Client: The target is Leucine Rich repeats (2 copies), from Rickettsia, and the binder is a nanobody. Every structure and every binding effect discussed here is a computed prediction; none has been measured. Residues are numbered sequentially along each chain, not by an antibody scheme.

Target sequence: MIQYLGSNQIGDSEAKELALMLKDNSTLTSLDLSDNKIGETGARDLAASLKDNNSLTELNLSSNNIGDTTLKTINGYLQRNKTIAEKKSRKLKCRG

Starting binder sequence: EVQLVESGGGLVQAGGSLRLSCVASGITVSDSWLAWYRQPPGNERDWVATIFQTLKLYADSVKGRFTVSRDNAKNTLYLQMNSLEPEDTATYYCWDNNNRIWGQGTLVTVSS

Backbone model:
Amino acid sequence: MIQYLGSNQIGDSEAKELALMLKDNSTLTSLDLSDNKIGETGARDLAASLKDNNSLTELNLSSNNIGDTTLKTINGYLQRNKTIAEKKSRKLKCRG
Amino acid sequence: EVQLVESGGGLVQAGGSLRLSCVASGITVSDSWLAWYRQPPGNERDWVATIFQTLKLYADSVKGRFTVSRDNAKNTLYLQMNSLEPEDTATYYCWDNNNRIWGQGTLVTVSS
């Protein structure tokens, strides 16, 4: 499931709500939050949610106000989740 | 097929309230990523609110005045609009982000 929320003036309080939803969601795989007003606080909330979310593999945060360290942390979790998704895909092909 | 039908628009004085409805068919509202957009006369569609599971998001211009909600038994999305201003005058659209389907819209006119 892919969701597009770019260019919507989304800020840190909205990012916090998204992070809370992500902790309980396993169906969303791609989320575009580009060109919004997300700062460091919102980005850290998203990063914290990704510790527990194993389903989101793409998160576009370009054109926000986020530091490189937090982006690297987020990208690490996304890569972990891509690896999980690839292993599940290989398992399904072998069984079929 | 997916259909979204908005209703509840009309003429209201500034400071007034109005509730919009979006009745859905072909989808289950409780499982869907749904939104309200609005198009002021002669302008582009602007995002208003989003609902998905426990998530509710609002544009800055409507925070504290508008509330999005749903009734799963009626398969219906709502937008409660309070403290209306003339700048809220627009055609309001329901949007299904999963299937990328618009409703036909309902006109809200706020007079000063």

Client: Start in CDR2 of the binder. Does methionine in place of Phe52 make the binder bind the target better?

Consultant: No, it is predicted to bind worse, so the starting sequence remains the working design. Phe52 lies against Met1 and Met21 of the target. With methionine there, the model no longer settles on a trustworthy placement of the binder, so no new contacts can be read. Methionine is also greasy, so the likely loss is the broad, flat aromatic ring that covers those two target methionines.

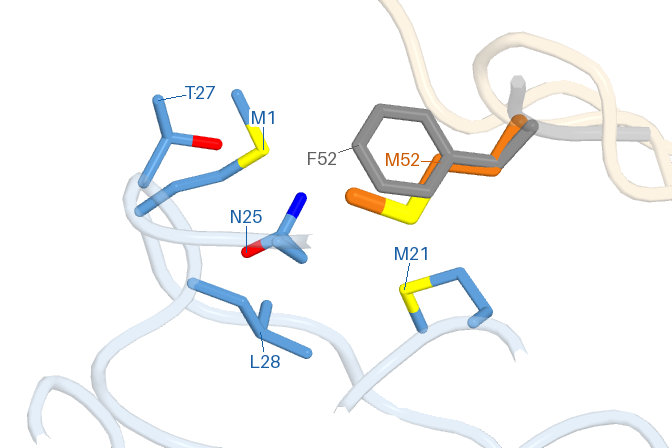
Close-up of methionine in place of the binder's Phe52, with the old side chain in gray, the new one in orange and target residues, including Met1 and Met21, in blue. Throughout, dashed lines are the polar contacts of just the one model drawn; the discussion ignores those that don't recur across predictions.

Client: Next, a variant with two edits in CDR2: tyrosine in place of Phe52 and aspartate in place of Leu57. Would the pair help or hurt the interaction with the target?

Consultant: Hurt, and by a large margin in the predictions; the working design is unchanged. Before the edits, Phe52 covers Met1 and Met21, while Leu57 rests on Glu14 and Leu18 of the target. Afterwards the binder's position is too uncertain to interpret. Aspartate puts a negative charge where a greasy side chain sat near an acidic target residue, which probably contributes. This variant alone can't say how much of the loss belongs to tyrosine.

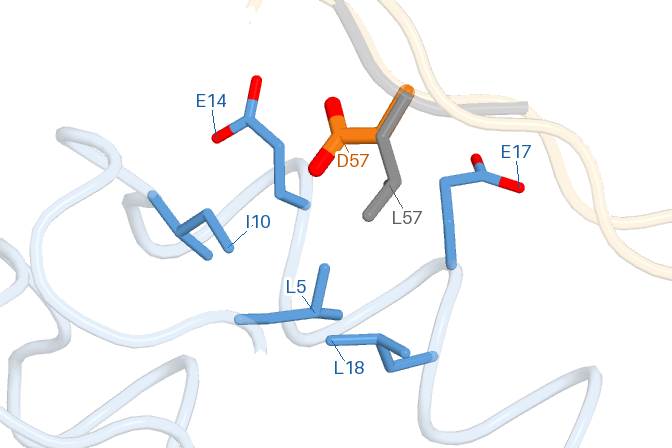
Close-up of aspartate in place of the binder's Leu57, laid onto the earlier design's pose, with Glu14, Glu17 and Leu18 of the target among the residues drawn.

Client: Would it be possible for you to tell me how binding shifts, if at all, with the variant carrying lysine in place of Leu55, also in CDR2?

Consultant: It is predicted to shift sharply downward, and the edit is dropped. Leu55 nestles against Glu17, Leu18 and Met21 of the target. The lysine variant has no reliable modelled placement. Lysine could in principle attract Glu17, but its charged end is a poor match for Leu18 and Met21, and that mismatch may outweigh any attraction.

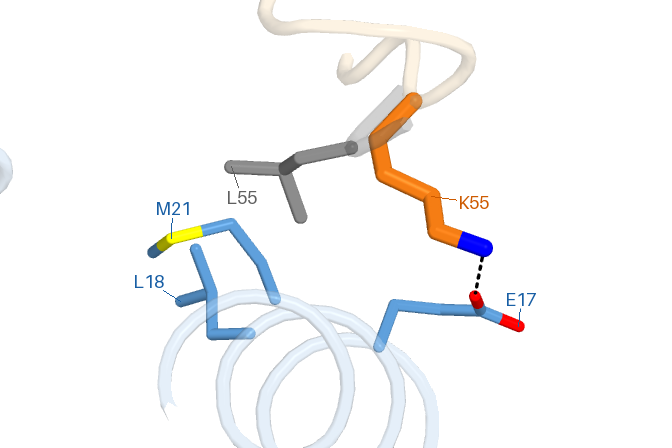
Close-up of lysine in place of the binder's Leu55, with Glu17, Leu18 and Met21 of the target.

Client: Take aspartate in place of Leu57 by itself, with Phe52 left alone. Is it harmful or helpful to the complex with the target?

Consultant: Harmful, and again strongly so in the predictions; the working design still stands. Leu57 gives up its contact with Glu14 and Leu18, and the model can't place the variant with confidence. So this edit is enough to cause a large predicted loss without any change at Phe52. The likely reason is the one suggested earlier: a negative charge suits neither greasy Leu18 nor acidic Glu14.

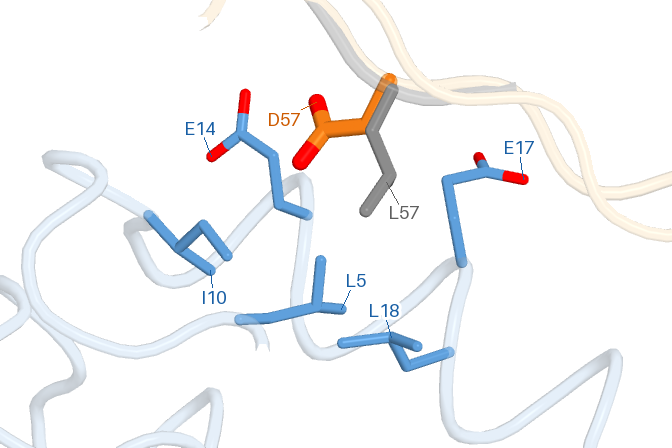
Close-up of aspartate as the only edit, in place of the binder's Leu57, laid onto the earlier design's pose near Glu14 and Leu18 of the target.

Client: What about a greasy replacement at the same position? Does phenylalanine in place of Leu57 make the binder bind the target better?

Consultant: No, it is predicted to bind worse, though the drop is smaller than with aspartate. The working design keeps Leu57 and its contacts with Glu14 and Leu18. Phenylalanine leaves the model unsure how the two proteins meet. Since it is greasy too, size is the more likely problem: the bulky ring may not fit the space that leucine fills.

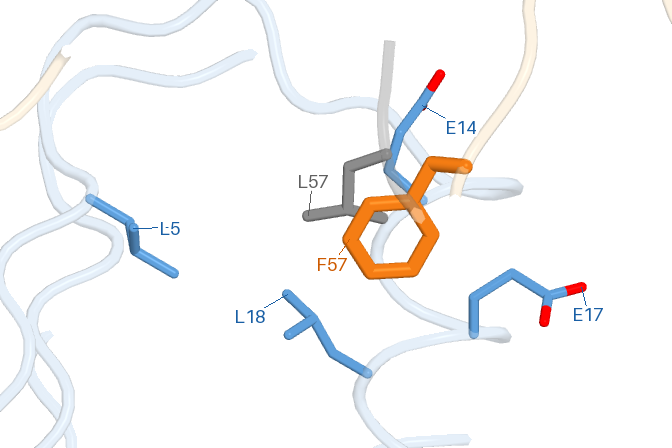
Close-up of phenylalanine in place of the binder's Leu57, with Glu14, Glu17 and Leu18 of the target among the residues drawn.

Client: Move to Thr54, still in CDR2. Would methionine in its place help or hurt the interaction with the target?

Consultant: Hurt, according to the predictions, so threonine stays. Thr54 only grazes Met21 of the target, so there is little contact to lose. Yet the methionine variant gets no dependable placement. One inference is that the longer side chain crowds a spot where a small one sits comfortably.

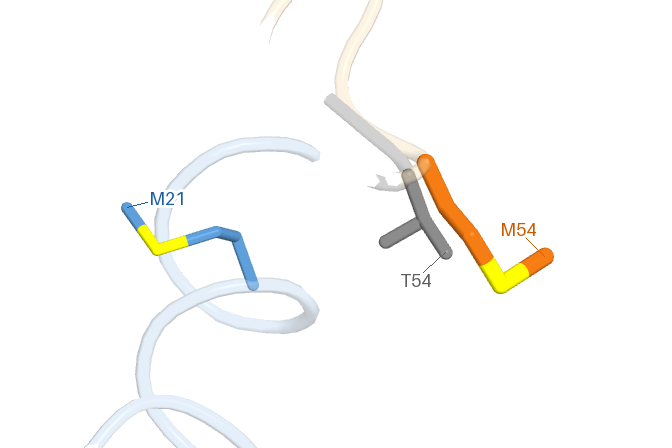
Close-up of methionine in place of the binder's Thr54, beside Met21 of the target.

Client: Now a pair across two loops: leucine in place of Trp33 in CDR1, and valine in place of Thr54 in CDR2. Would it be possible for you to tell me how binding shifts, if at all, with this variant?

Consultant: It is predicted to shift far downward, and neither edit is kept. Trp33 reaches across Gln3, Leu5, Met21 and Leu28 of the target, whereas Thr54 makes only its slight contact with Met21. The altered binder can't be positioned with confidence. Leucine is much smaller than tryptophan and would cover less of that surface, which may explain part of the loss, but the two edits aren't separated here.

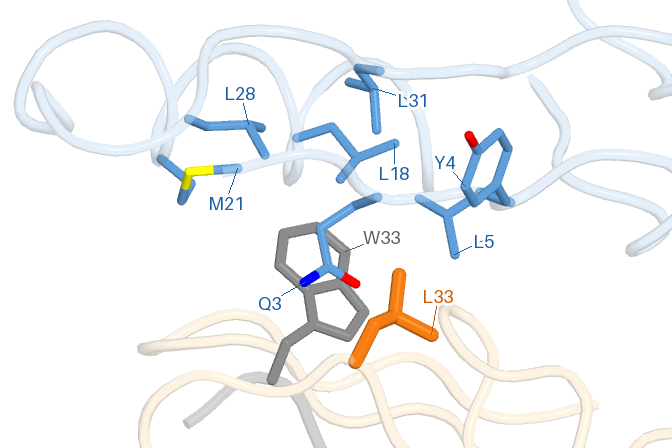
Close-up of leucine in place of the binder's Trp33, with Gln3, Leu5, Met21 and Leu28 of the target among the residues drawn.

Client: Is serine in place of Thr54 harmful or helpful to the complex with the target?

Consultant: Neither; it is predicted to be roughly neutral, so the working design keeps threonine. Serine makes the same light contact with Met21 as threonine did. Elsewhere, the binder's Leu57 picks up a contact with Glu17 of the target, without a clear predicted benefit. Serine is small and polar like threonine, which fits the lack of change.

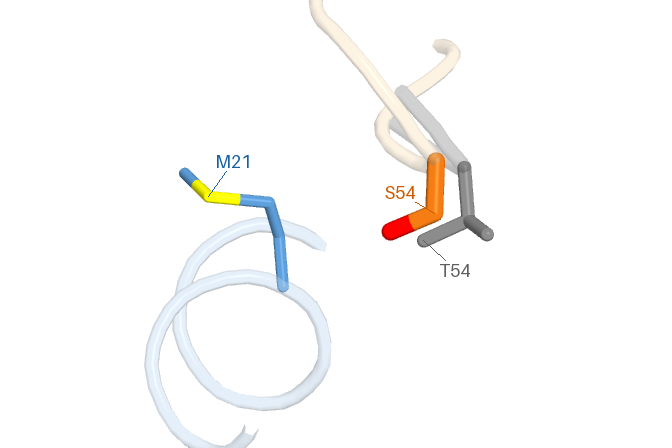
Close-up of serine in place of the binder's Thr54, beside Met21 of the target.

Client: Back to CDR1, with one edit this time. Does histidine in place of Trp33 make the binder bind the target better?

Consultant: No, it is predicted to bind far worse, and Trp33 stays. The tryptophan's contacts with Gln3, Leu5, Met21 and Leu28 are replaced by a pose too uncertain to read. Histidine keeps an aromatic ring, but a smaller and more polar one, so it probably covers the greasy part of this surface less well.

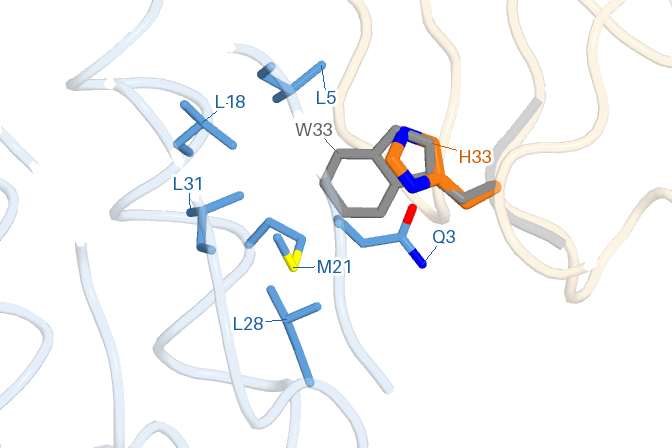
Close-up of histidine in place of the binder's Trp33, laid onto the earlier design's pose near Gln3, Leu5, Met21 and Leu28 of the target.

Client: Next, isoleucine in place of Leu57 in CDR2, together with glutamate in place of Asn98 in CDR3. Would this pair help or hurt the interaction with the target?

Consultant: Help, in the predictions, so both edits enter the working design. Leu57 touched Glu14 and Leu18 of the target; Ile57 is modelled against Glu14 and Glu17. At position 98, glutamate brushes Met1 and Gln3 just as asparagine did. Isoleucine is as greasy as leucine and about the same size, so it plausibly suits the site, but the gain can't be assigned to either edit.

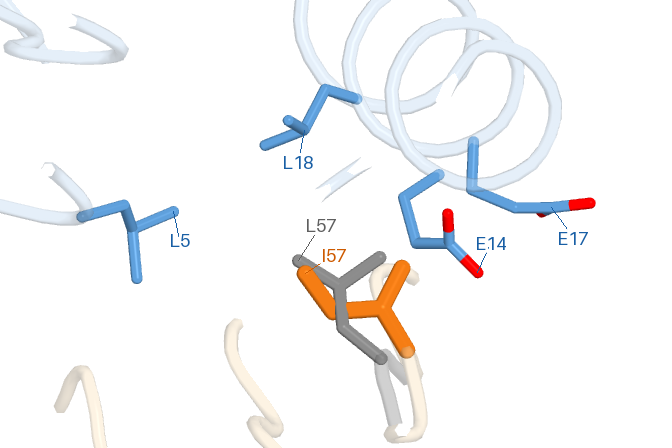
Close-up of isoleucine in place of the binder's Leu57, with Glu14, Glu17 and Leu18 of the target among the residues drawn.

Client: With those two edits in place, would it be possible for you to tell me how binding shifts, if at all, with threonine in place of Phe52?

Consultant: It is predicted to shift strongly downward, so Phe52 stays. The ring's contacts with Met1 and Met21 of the target have no readable replacement, because the model can't fix the variant's position. Threonine is small and partly polar, and likely leaves much of that greasy surface uncovered.

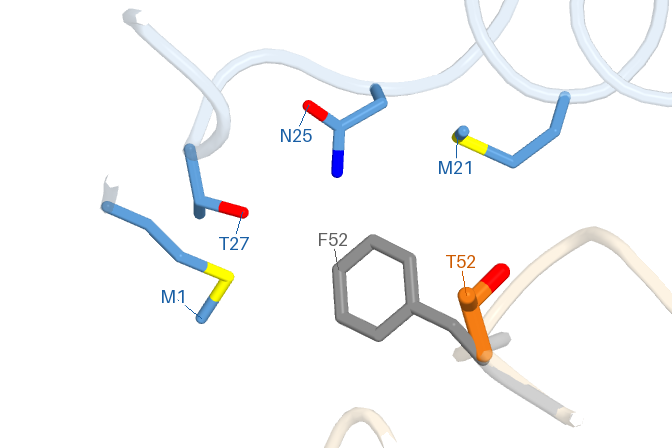
Close-up of threonine in place of the binder's Phe52, laid onto the earlier design's pose near Met1 and Met21 of the target.

Client: Consider two further CDR2 edits made together: valine in place of Thr50 and threonine in place of Tyr58. Is the pair harmful or helpful to the complex with the target?

Consultant: Harmful, with a large predicted loss, and both are dropped. Thr50 has only a faint contact with Leu5 of the target, and Tyr58 an equally faint one with Glu14. The variant has no trustworthy pose. Contacts this light don't explain so large a drop, and the pair doesn't show which edit matters more.

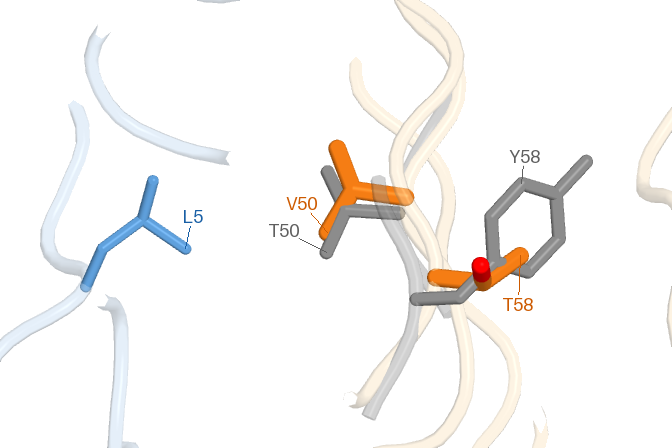
Close-up of the variant with valine in place of the binder's Thr50 and threonine in place of Tyr58, with Leu5 of the target.

Client: Turn to CDR3. Does glutamine in place of Asn97 make the binder bind the target better?

Consultant: Yes, predicted binding goes up, and glutamine joins the working design. Asn97 hydrogen-bonds to the backbone of Tyr4 in the target. Gln97 keeps that bond and also lies against Gln3, while the binder's Trp33 gains a hydrogen bond to Gln3. Glutamine has the same amide group on a longer side chain, so the extra reach may account for the added contact.

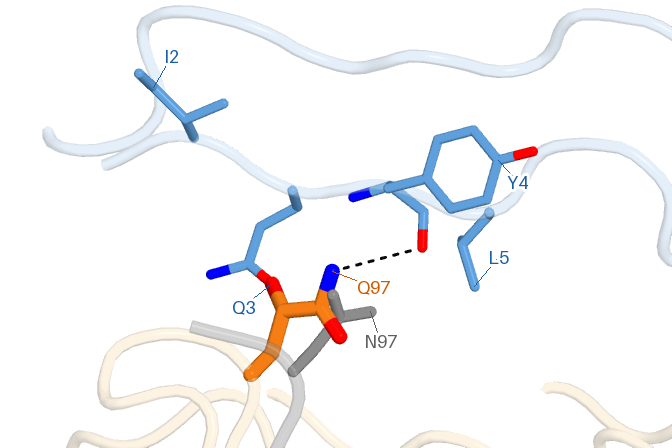
Close-up of glutamine in place of the binder's Asn97, with Ile2, Gln3, Tyr4 and Leu5 of the target.

Client: Would tryptophan in place of Thr54, combined with tyrosine in place of the new Gln97, help or hurt the interaction with the target?

Consultant: Hurt, and severely in the predictions; the working design keeps Thr54 and Gln97. Those residues supply a light touch on Met21 and, from Gln97, the contact with Gln3 and the bond to the Tyr4 backbone. None of this can be traced in the variant, whose placement is unreliable. Both newcomers are bulky, so crowding is a fair suspicion, but the damage can't be divided between them.

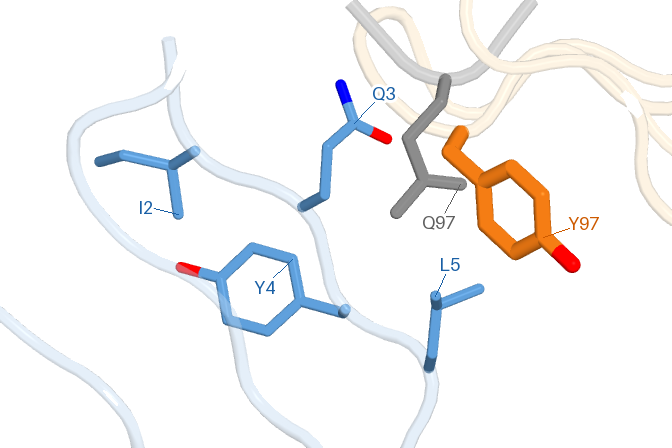
Close-up of tyrosine in place of the binder's Gln97, with Ile2, Gln3, Tyr4 and Leu5 of the target.

Client: Return to Phe52. Would it be possible for you to tell me how binding shifts, if at all, with valine there?

Consultant: It is predicted to shift far downward, and phenylalanine is retained. Its contacts with Met1 and Met21 give way to an arrangement the model can't settle. Valine is greasy but much smaller, which suggests that greasiness without enough size is not sufficient here.

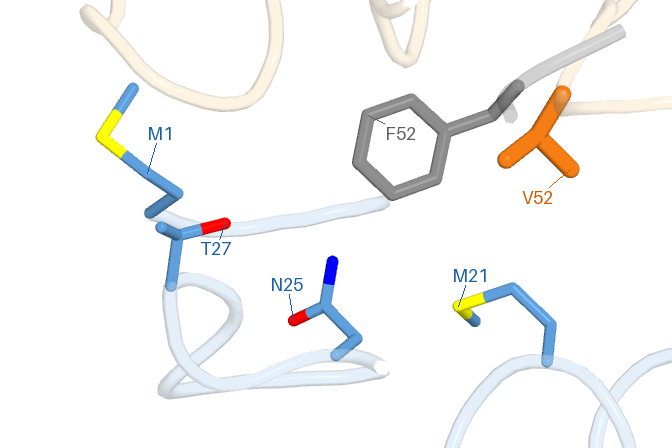
Close-up of valine in place of the binder's Phe52, with Met1 and Met21 of the target among the residues drawn.

Client: Its neighbour in CDR2 hasn't been touched yet. Is glutamate in place of Gln53 harmful or helpful to the complex with the target?

Consultant: Helpful, by prediction, so glutamate is carried forward. Gln53 hydrogen-bonds to Asn25 of the target, and Glu53 does the same. The two side chains are nearly equal in size, which fits the bond being kept. The listed contacts don't explain why the charged version comes out ahead.

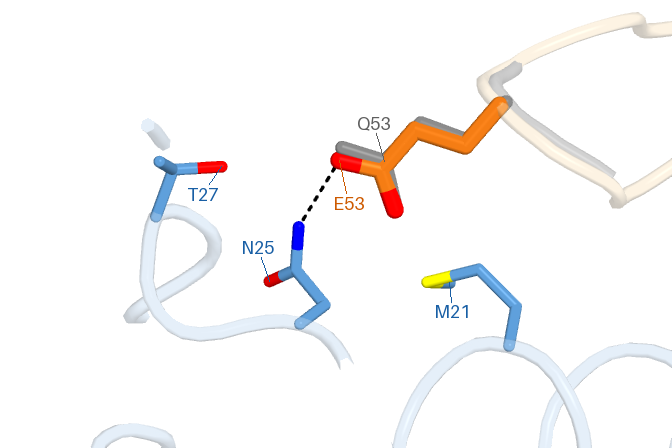
Close-up of glutamate in place of the binder's Gln53, with Met21, Asn25 and Thr27 of the target.

Client: Does histidine in place of that new Glu53 make the binder bind the target better?

Consultant: No, it is predicted to bind much worse, and Glu53 stays. The hydrogen bond to Asn25 is no longer seen in any pose worth trusting. Histidine can also form hydrogen bonds, so the likelier trouble is its shape: a ring in place of a slim, flexible chain.

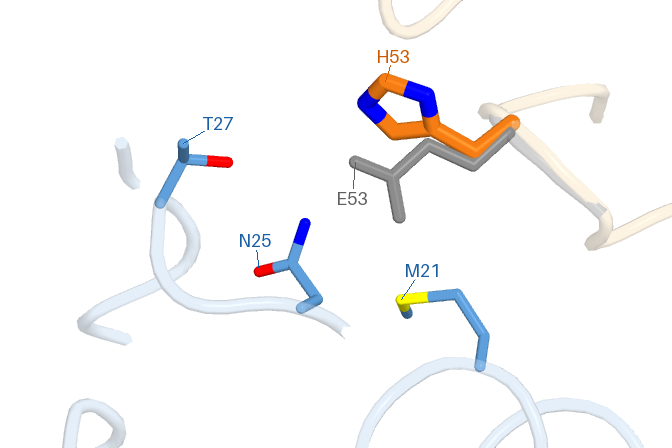
Close-up of histidine in place of the binder's Glu53, with Met21, Asn25 and Thr27 of the target.

Client: One more CDR2 pair: leucine in place of Phe52 and glutamine in place of Leu55. Would these edits help or hurt the interaction with the target?

Consultant: Hurt, with a large predicted loss, so neither is adopted. Phe52 covers Met1 and Met21, and Leu55 sits against Glu17, Leu18 and Met21 of the target. The edited binder can't be placed confidently. Leucine gives up the aromatic ring and glutamine adds polarity beside greasy residues; either could contribute, and the variant doesn't separate them.

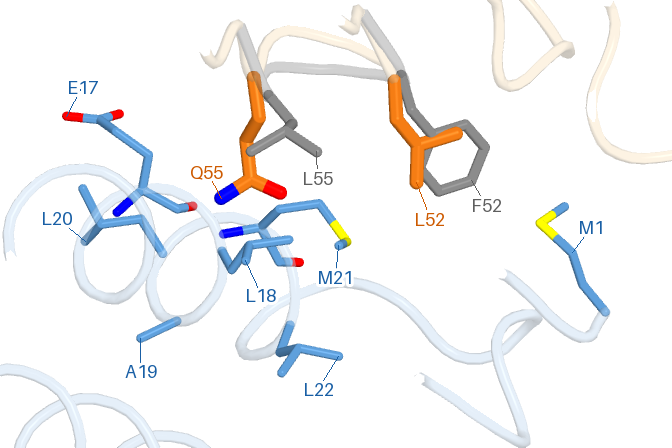
Close-up of leucine in place of the binder's Phe52 and glutamine in place of Leu55, laid onto the earlier design's pose, with Met1, Glu17, Leu18 and Met21 of the target among the residues drawn.

Client: Which design is the overall best, then?

Consultant: The working design with four edits to the start: glutamate in place of Gln53, isoleucine in place of Leu57, glutamine in place of Asn97 and glutamate in place of Asn98. It is predicted to bind far better than the starting design, though confidence in its modelled interface is only moderate.

Final binder sequence: EVQLVESGGGLVQAGGSLRLSCVASGITVSDSWLAWYRQPPGNERDWVATIFETLKIYADSVKGRFTVSRDNAKNTLYLQMNSLEPEDTATYYCWDQENRIWGQGTLVTVSS

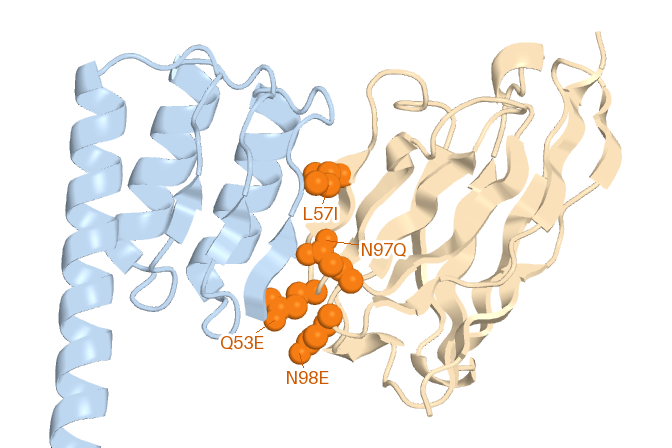
The whole final complex, with the target in pale blue, the binder in pale orange and the side chains that differ from the start shown as orange spheres.

Client: What does this target want from a binder?

Consultant: The predictions favor a greasy centre with polar contacts around it. Trp33 and Phe52 are best left as large aromatics: Trp33 spans Met1, Gln3, Leu5 and Met21 of the target, and Phe52 covers Met1 and Met21. Every replacement tried at either position comes with a predicted loss, although tyrosine and leucine at 52, and leucine at 33, were tested only alongside other edits.

Position 55 favors leucine, against Glu17, Leu18 and Met21. Lysine is strongly disfavored there, and glutamine is doubtful because it was tested only in a pair. Position 57 favors a mid-sized greasy side chain. Leucine and isoleucine both serve, aspartate is strongly disfavored, and phenylalanine appears too bulky.

Around that centre, position 53 favors glutamate, which bonds to Asn25, and disfavors histidine. Position 97 favors glutamine, which reaches Gln3, Tyr4 and the backbone of Ile2; tyrosine there is suspect but was never tested alone. Position 54 should stay small and polar, as threonine or serine. Glutamate at 98 is acceptable, but its own benefit is unproven. Thr50 and Tyr58 are safer left alone, since changing both together brings a large predicted loss.

The framework also takes part. Trp47 rests on Asn8 and Ile10 of the target, Lys63 pairs with Glu14, and Asp60 pairs with Lys37 despite sitting near the like-charged Glu14. None of these three was varied, so keeping them is a cautious choice rather than a tested one. Above all, avoid putting charge into the greasy centre or trimming its aromatic side chains.